# Minibinder mutations against an Actinoplanes phosphopantetheine attachment site

The target was a phosphopantetheine attachment site from Actinoplanes, possibly one domain of a larger protein.

Target sequence: MSELAEETVRAAWCEVLGVGEAAEDQNFFDLGGDSLMAIIFMERIESGLGIDFPMQALLMDGEYRAVLAECVALRAQTQG

Starting binder: MEELIREVRELIDEIERLMREKGLYDEELKNILNMMYNERERYYEEGIDVERFMRKFKRMLRKMKRELEN

A model of the two together, with the target as the first chain:
């Protein structure tokens, strides 16, 4: 599992939402995330990991674990 | 830009119709899609590249529509 991807996603999640931790089952929108914050978050993880993050992964399942899993999978594909 | 915005609105409407026809319950998804569309002027005011965003949004919506049509 990519430690760089985990740190990038955690940092972006916490910074954008203004929270101190990223718990596995927390939902982006339940924590007060809105559409602008979602766009900013996605731009940060795309830039930090060099991936094309599908908006669906955040918008349809906004849980931290699902977002992280997608980023890890995409990062492995681009490095592969 | 006006054409891209119109295409996105139409896709959201069609997805909602398909969900209802297929008996697929997902009010939260519908509400999120409308939120992303309705707040697009706010994105412009905040300096977001709205054209880039709307193109990504359209791509996602087309995928969702295809999945619902199967």
């Amino acid at each position: 599992m990519s430690e760089l991807a985990e740190e990038t996603v955690r940092a972006a999640w916490c910074e954008v939402l203004g929270v101190g931790e990223a718990a596995e089952d927390q939902n982006f929108f339940d924590l007060g995330g809105d559409s602008l914050m979602a766009i900013i978050f996605m731009e940060r993880i795309e830039s930090g990991l060099g991936i094309d993050f599908p908006m669906q992964a955040l918008l349809m399942d906004g849980e931290y674990r699902a977002v992280l899993a997608e980023c890890v999978a995409l990062r492995a594909q681009t490095q592969g | 830009m006006e054409e891209l915005i119109r295409e996105v609105r139409e896709l959201i409407d069609e997805i909602e119709r398909l969900m209802r026809e297929k008996g697929l319950y997902d009010e939260e998804l519908k509400n999120i899609l409308n939120m992303m569309y309705n707040e697009r002027e706010r994105y412009y005011e905040e300096g977001i590249d709205v054209e880039r965003f709307m193109r990504k949004f359209k791509r996602m919506l087309r995928k969702m529509k295809r999945e619902l049509e199967n």

All structures were computed models, and the binding outcomes were predicted from them, not measured.

Design 1. The starting binder received N31D, M35E and Y43L. Asn31 had no steady contact, Met35 lay against target Phe29 and Ser35, and Tyr43 hydrogen-bonded to target Ser35 while touching Leu36 and Ile39. Predicted binding was stronger, and this became the current lead. Leu43 kept the Ile39 contact and Glu35 now hydrogen-bonded to target Ser35, perhaps standing in for the tyrosine. Binder Arg42 and Ile48 lost contacts, however, so the source of the gain was unclear.

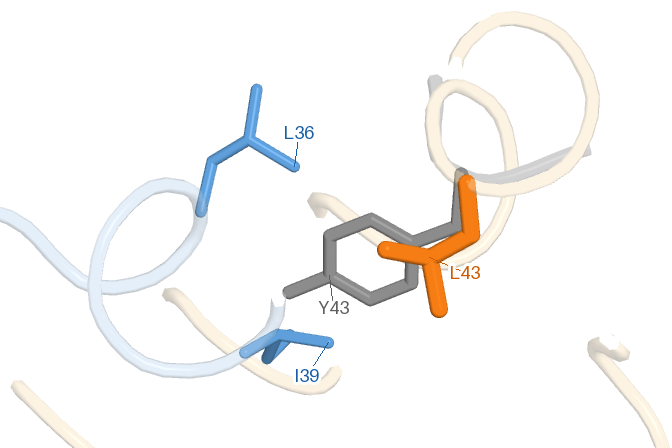
Y43L near target Leu36 and Ile39, with the old binder laid onto the new pose, the old side chain gray, the new one orange and target residues blue. In every panel, a dashed line is a polar contact in that particular model; the text goes by what most predictions agree on, which may be fewer bonds.

Design 2. I32V shortened a side chain resting on target Leu59, and K63Q replaced one grazing target Gln56. Predicted binding was essentially unchanged, so the lead stayed. Val32 made a backbone hydrogen bond to target Ser35, possibly offsetting the lost packing, and Gln63 remained peripheral.

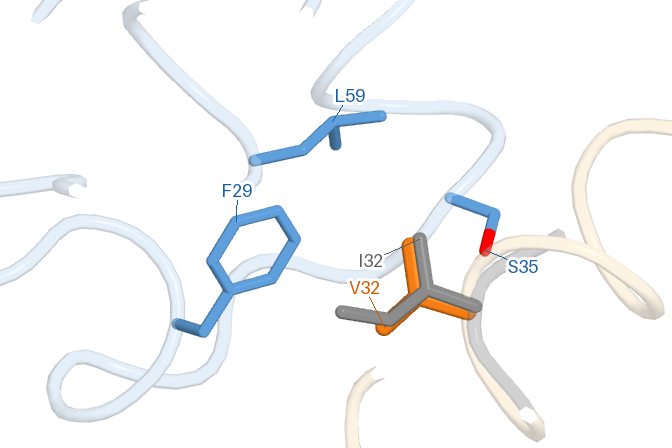
I32V with target Phe29, Ser35 and Leu59.

Design 3. E39D, R42H and K56V came together. Glu39 touched target Leu36, which Arg42 only brushed. Lys56 formed salt bridges with target Glu46 and Asp52, hydrogen-bonded to the Phe53 backbone and lay against Met55. The design was predicted to bind much more weakly and was dropped. It could not be placed reliably, but removing a positive charge from between acidic residues was a plausible cause.

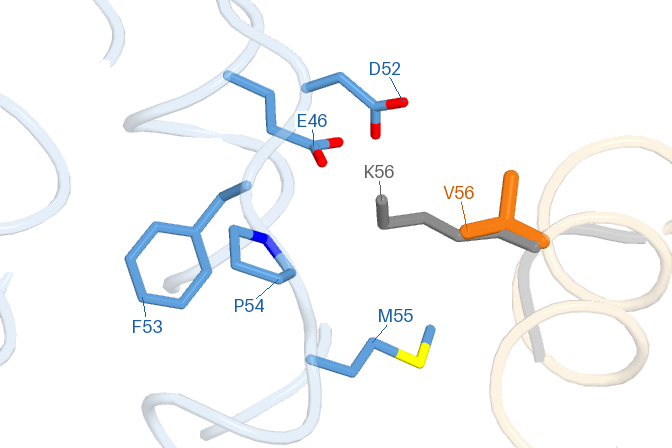
K56V laid onto the earlier pose, near target Glu46, Asp52, Phe53 and Met55.

Design 4. R42F and L43N changed the arginine at the edge of target Leu36 and the leucine on target Ile39. The result was far inferior by the score and was set aside. Its pose was uncertain. A small polar asparagine may have suited this hydrophobic patch poorly, though the phenylalanine could also have contributed.

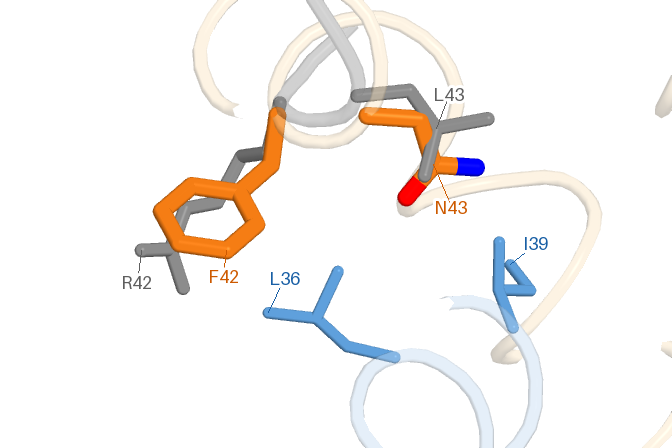
L43N and R42F with target Leu36 and Ile39.

Design 5. L29A and L33A trimmed two leucines, the first against target Met60 and the second just reaching target Leu59. Predicted binding was weaker, and the lead was kept. No dependable pose emerged. The alanines may have removed hydrophobic support at the interface or within the binder.

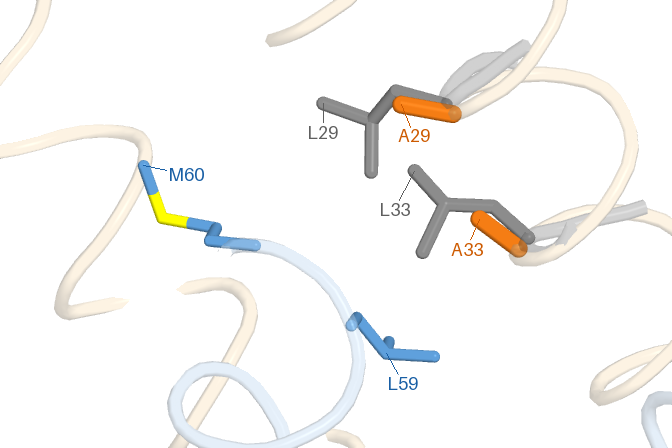
L29A and L33A with target Leu59 and Met60.

Design 6. L29D and F53L altered the leucine on target Met60 and the ring covering target Ile39 and Met55. Predicted binding fell sharply, and neither mutation was retained. With no trustworthy pose, the cause was uncertain, but a charged aspartate would probably fit badly against methionine.

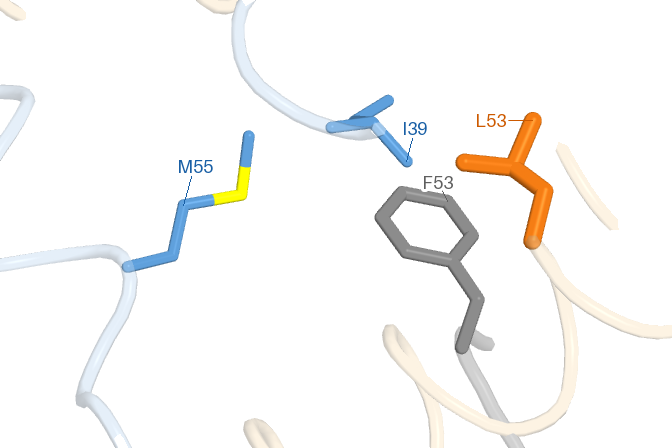
F53L with target Ile39 and Met55.

Design 7. E28R changed a residue with no steady target contact, while F53M replaced the same ring on target Ile39 and Met55. This design was predicted to bind more tightly and became the current lead. Arg28 lay against target Phe29 and Leu59 and hydrogen-bonded to the Leu59 backbone. Met53 touched target Ile39, Met42 and Glu43. The arginine's reach, the methionine's flexibility or both may have helped.

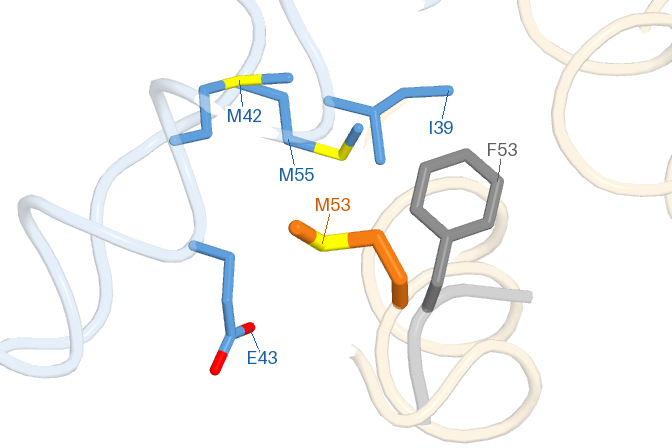
F53M with target Ile39, Met42, Glu43 and Met55.

Design 8. E35R reversed a charge beside target Ser35 and Leu36, and R52G removed the side chain that paired with target Glu43 and Glu46. The design was about level by the score, leaving the lead in place. Arg35 kept the packing and added a salt bridge to target Asp34, whereas Gly52 made no steady contact. A gain and a loss may have cancelled.

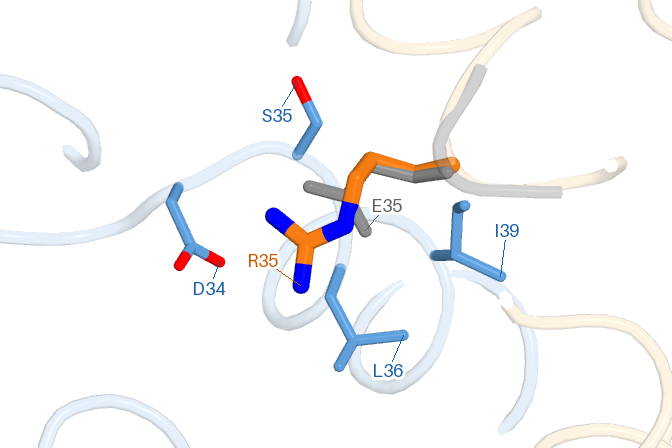
E35R with target Asp34, Ser35 and Leu36.

Design 9. R52H and M53A replaced the arginine bridging to target Glu43 and Glu46 and the methionine on target Ile39, Met42 and Glu43. The pair was inferior by the score and was discarded. Both new residues only skimmed the target, suggesting that they were too short to maintain the salt bridges and packing.

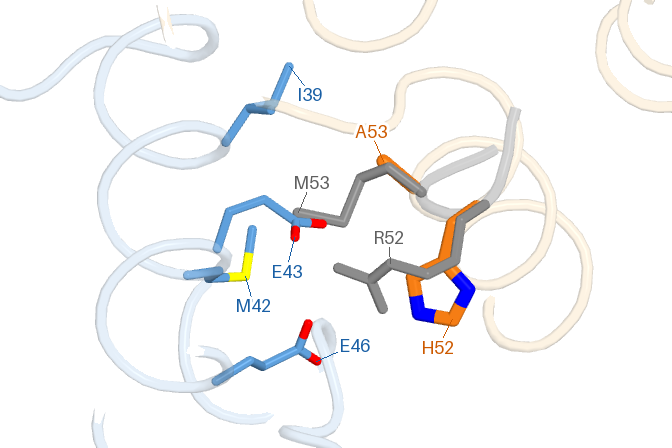
M53A and R52H with target Ile39, Met42, Glu43 and Glu46.

Design 10. E46Q neutralized a binder glutamate that grazed target Ile40, and I48V shortened a loop residue on target Ile40 and Glu43. Predicted binding was stronger, making this the current lead. Gln46 settled against Ile40 and hydrogen-bonded to target Arg44, while Val48 added a contact with target Ile39. Binder Ile32 and Leu43 also gained contacts with these isoleucines, so a closer fit over them was a likely reason.

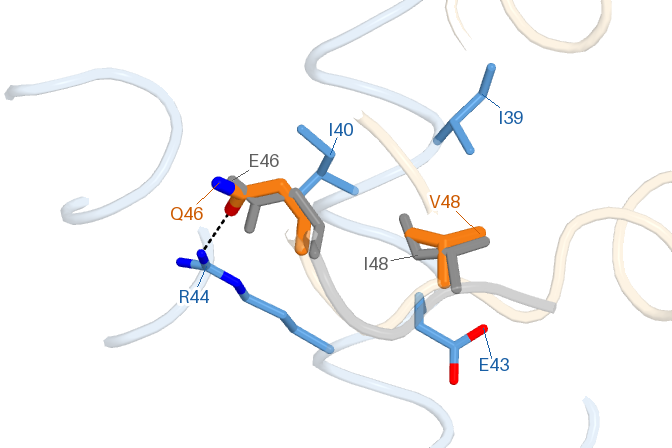
I48V and E46Q with target Ile39, Ile40, Glu43 and Arg44.

Design 11. R42M and K56Y exchanged the arginine now resting on target Leu36 and the lysine linking target Glu46, Asp52 and Phe53. Predicted binding was much weaker, and the lead stood. The model gave no reliable placement. As in design 3, losing Lys56 was the likelier cause, although neither design isolated it.

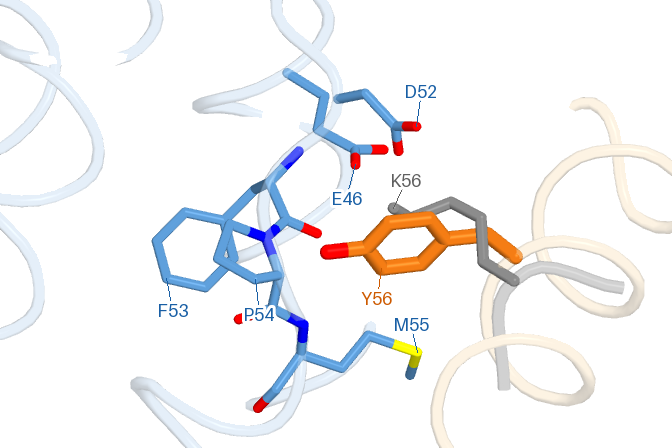
K56Y laid onto the earlier pose, near target Glu46, Asp52, Phe53 and Met55.

Design 12. R42Y and K63E changed the arginine on target Leu36 and the lysine brushing target Gln56. Predicted binding hardly moved, and the mutations were not kept. Tyr42 and Glu63 made much the same contacts as their predecessors, though binder Gln46 lost its hydrogen bond to target Arg44. Neither position appeared to need a positive charge.

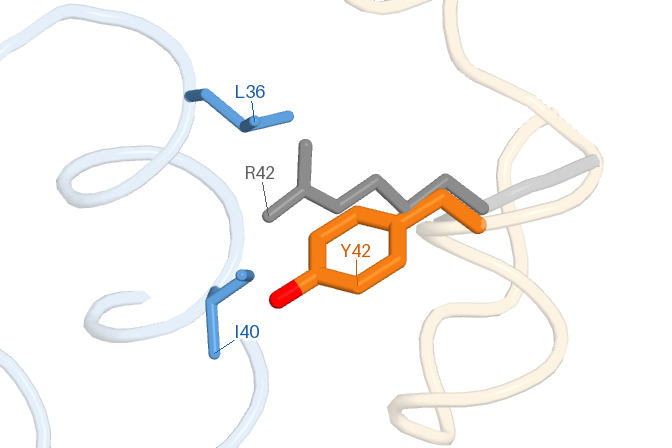
R42Y with target Leu36 and Ile40.

Design 13. R28V and F57T replaced the arginine on target Phe29 and Leu59 and the phenylalanine on target Met55. The design was far inferior by the score and went no further. Val28 still touched Leu59 but lacked the backbone hydrogen bond and the Phe29 contact, and binder Glu39 left target Leu36. Thr57 stayed on Met55. Both new residues were smaller and beta-branched, which may have cost buried surface and helix stability.

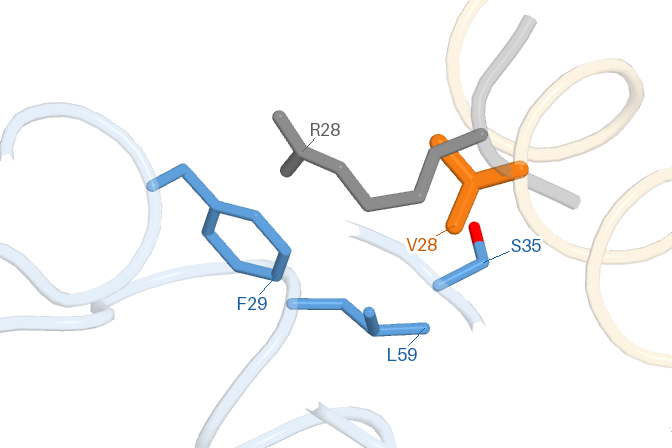
R28V with target Phe29, Ser35 and Leu59.

Design 14. D31Y altered an aspartate at the fringe of target Ser35, and F57M replaced the ring on target Met55. The variant was predicted to bind far more weakly and was dropped. Both positions kept similar contacts, which did little to explain so large a fall. Elsewhere, binder Ile32, Leu43 and Gln46 lost contacts with target Ile39, Ile40 and Arg44, respectively, hinting at a shifted fit.

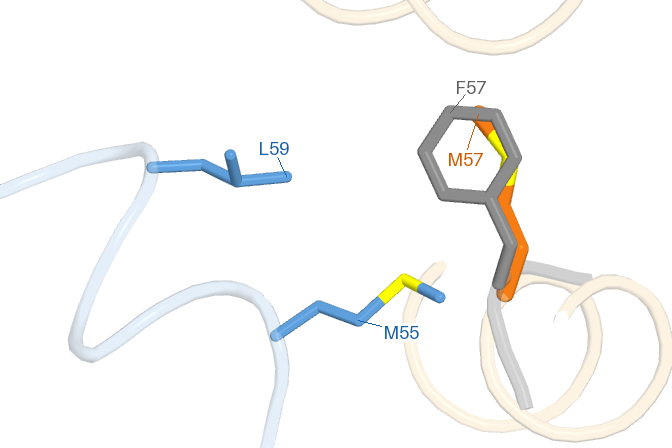
F57M with target Met55 and Leu59.

Design 15. M36W enlarged a residue on target Ile39, and R42L replaced the arginine on target Leu36. Superior by the score, this became the current lead. Trp36 spread across target Ser35, Ile39, Met42, Met55 and Leu59 and hydrogen-bonded to the Ser35 backbone, while Leu42 had no steady contact. The broad indole probably filled this hydrophobic surface better, outweighing some packing lost by binder Arg28 and Ile32, though it was not tested alone.

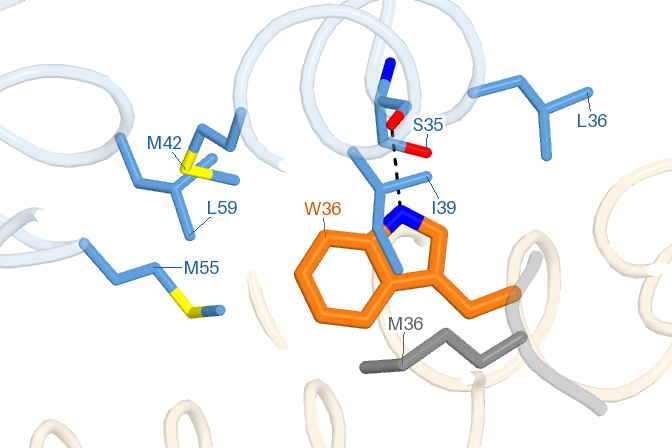
M36W with target Ser35, Ile39, Met42, Met55 and Leu59.

Design 16. L29M changed a leucine that by now scarcely reached target Met60, and L42Y changed one with no steady contact. Tighter binding was predicted, and the design took over as the current lead. Met29 rested on Met60 and Tyr42 brushed target Ile40, while binder Glu35 lost a hydrogen bond to target Ser35 and Trp36 left target Leu59. Methionine's longer hydrophobic reach may have helped, consistent with the weaker predictions for designs carrying alanine or aspartate there.

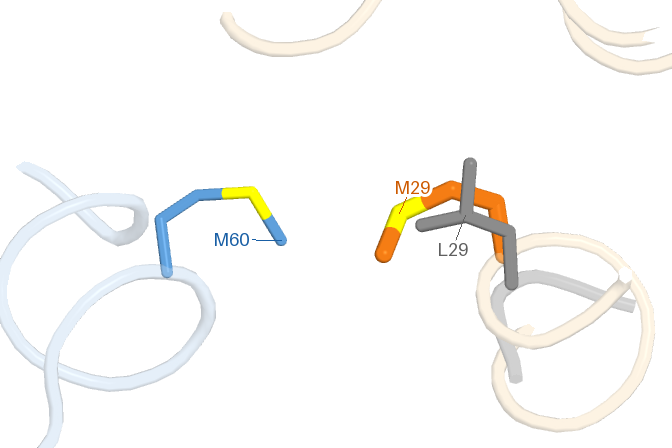
L29M with target Met60.

Design 17. W36Q and F57W replaced the tryptophan spanning target Ser35, Ile39, Met42 and Met55 and the phenylalanine on target Met55 and Leu59. Predicted binding was far weaker, so the lead was retained. No convincing pose was found. Glutamine probably could not cover the indole's hydrophobic footprint, and the larger ring at position 57 may have crowded its neighbors.

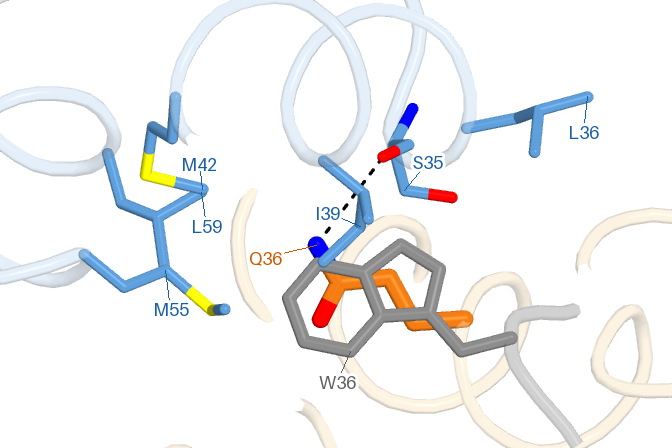
W36Q with target Ser35, Ile39, Met42 and Met55.

Design 16 was the best overall, far superior to the start by the score and with a confidently modeled interface. It carried E28R, L29M, N31D, M35E, M36W, R42Y, Y43L, E46Q, I48V and F53M.

Final binder: MEELIREVRELIDEIERLMREKGLYDERMKDILNEWYNEREYLYEQGVDVERMMRKFKRMLRKMKRELEN

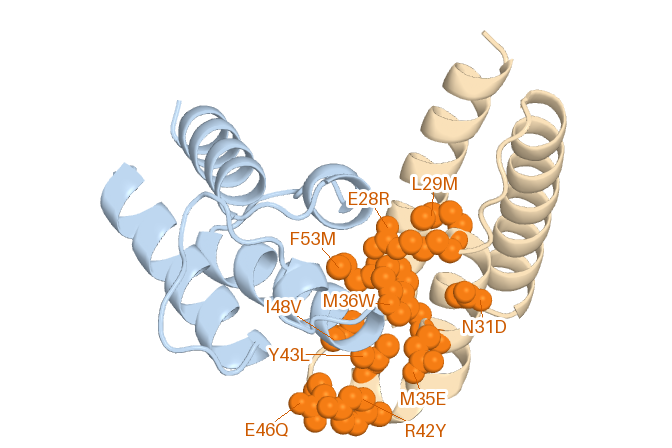
The final complex, with the target pale blue, the binder pale orange and side chains that differ from the start as orange spheres.

The predictions favored broad hydrophobic cover of target Ile39, Met42, Met55, Leu59 and Met60. In the binder, this meant tryptophan at 36, phenylalanine at 57 and methionines at 29 and 53, alongside the unvaried Met60 and Met64. Aliphatic binder residues at 43 and 48, with a neutral glutamine at 46, suited the patch formed by target Leu36, Ile39 and Ile40.

Around that core, the models favored long basic side chains: binder Lys56, Arg52 and the unvaried Arg59 facing target Glu43, Glu46 and Asp52, and binder Arg28 reaching the target Leu59 backbone. Binder positions 42 and 63 appeared more tolerant. Although mutations always came in groups, the predictions argued against replacing Lys56 or Phe57, shortening Arg28, cutting position 53 to alanine, or putting small or polar side chains at 29, 36 or 43 in place of the hydrophobic ones.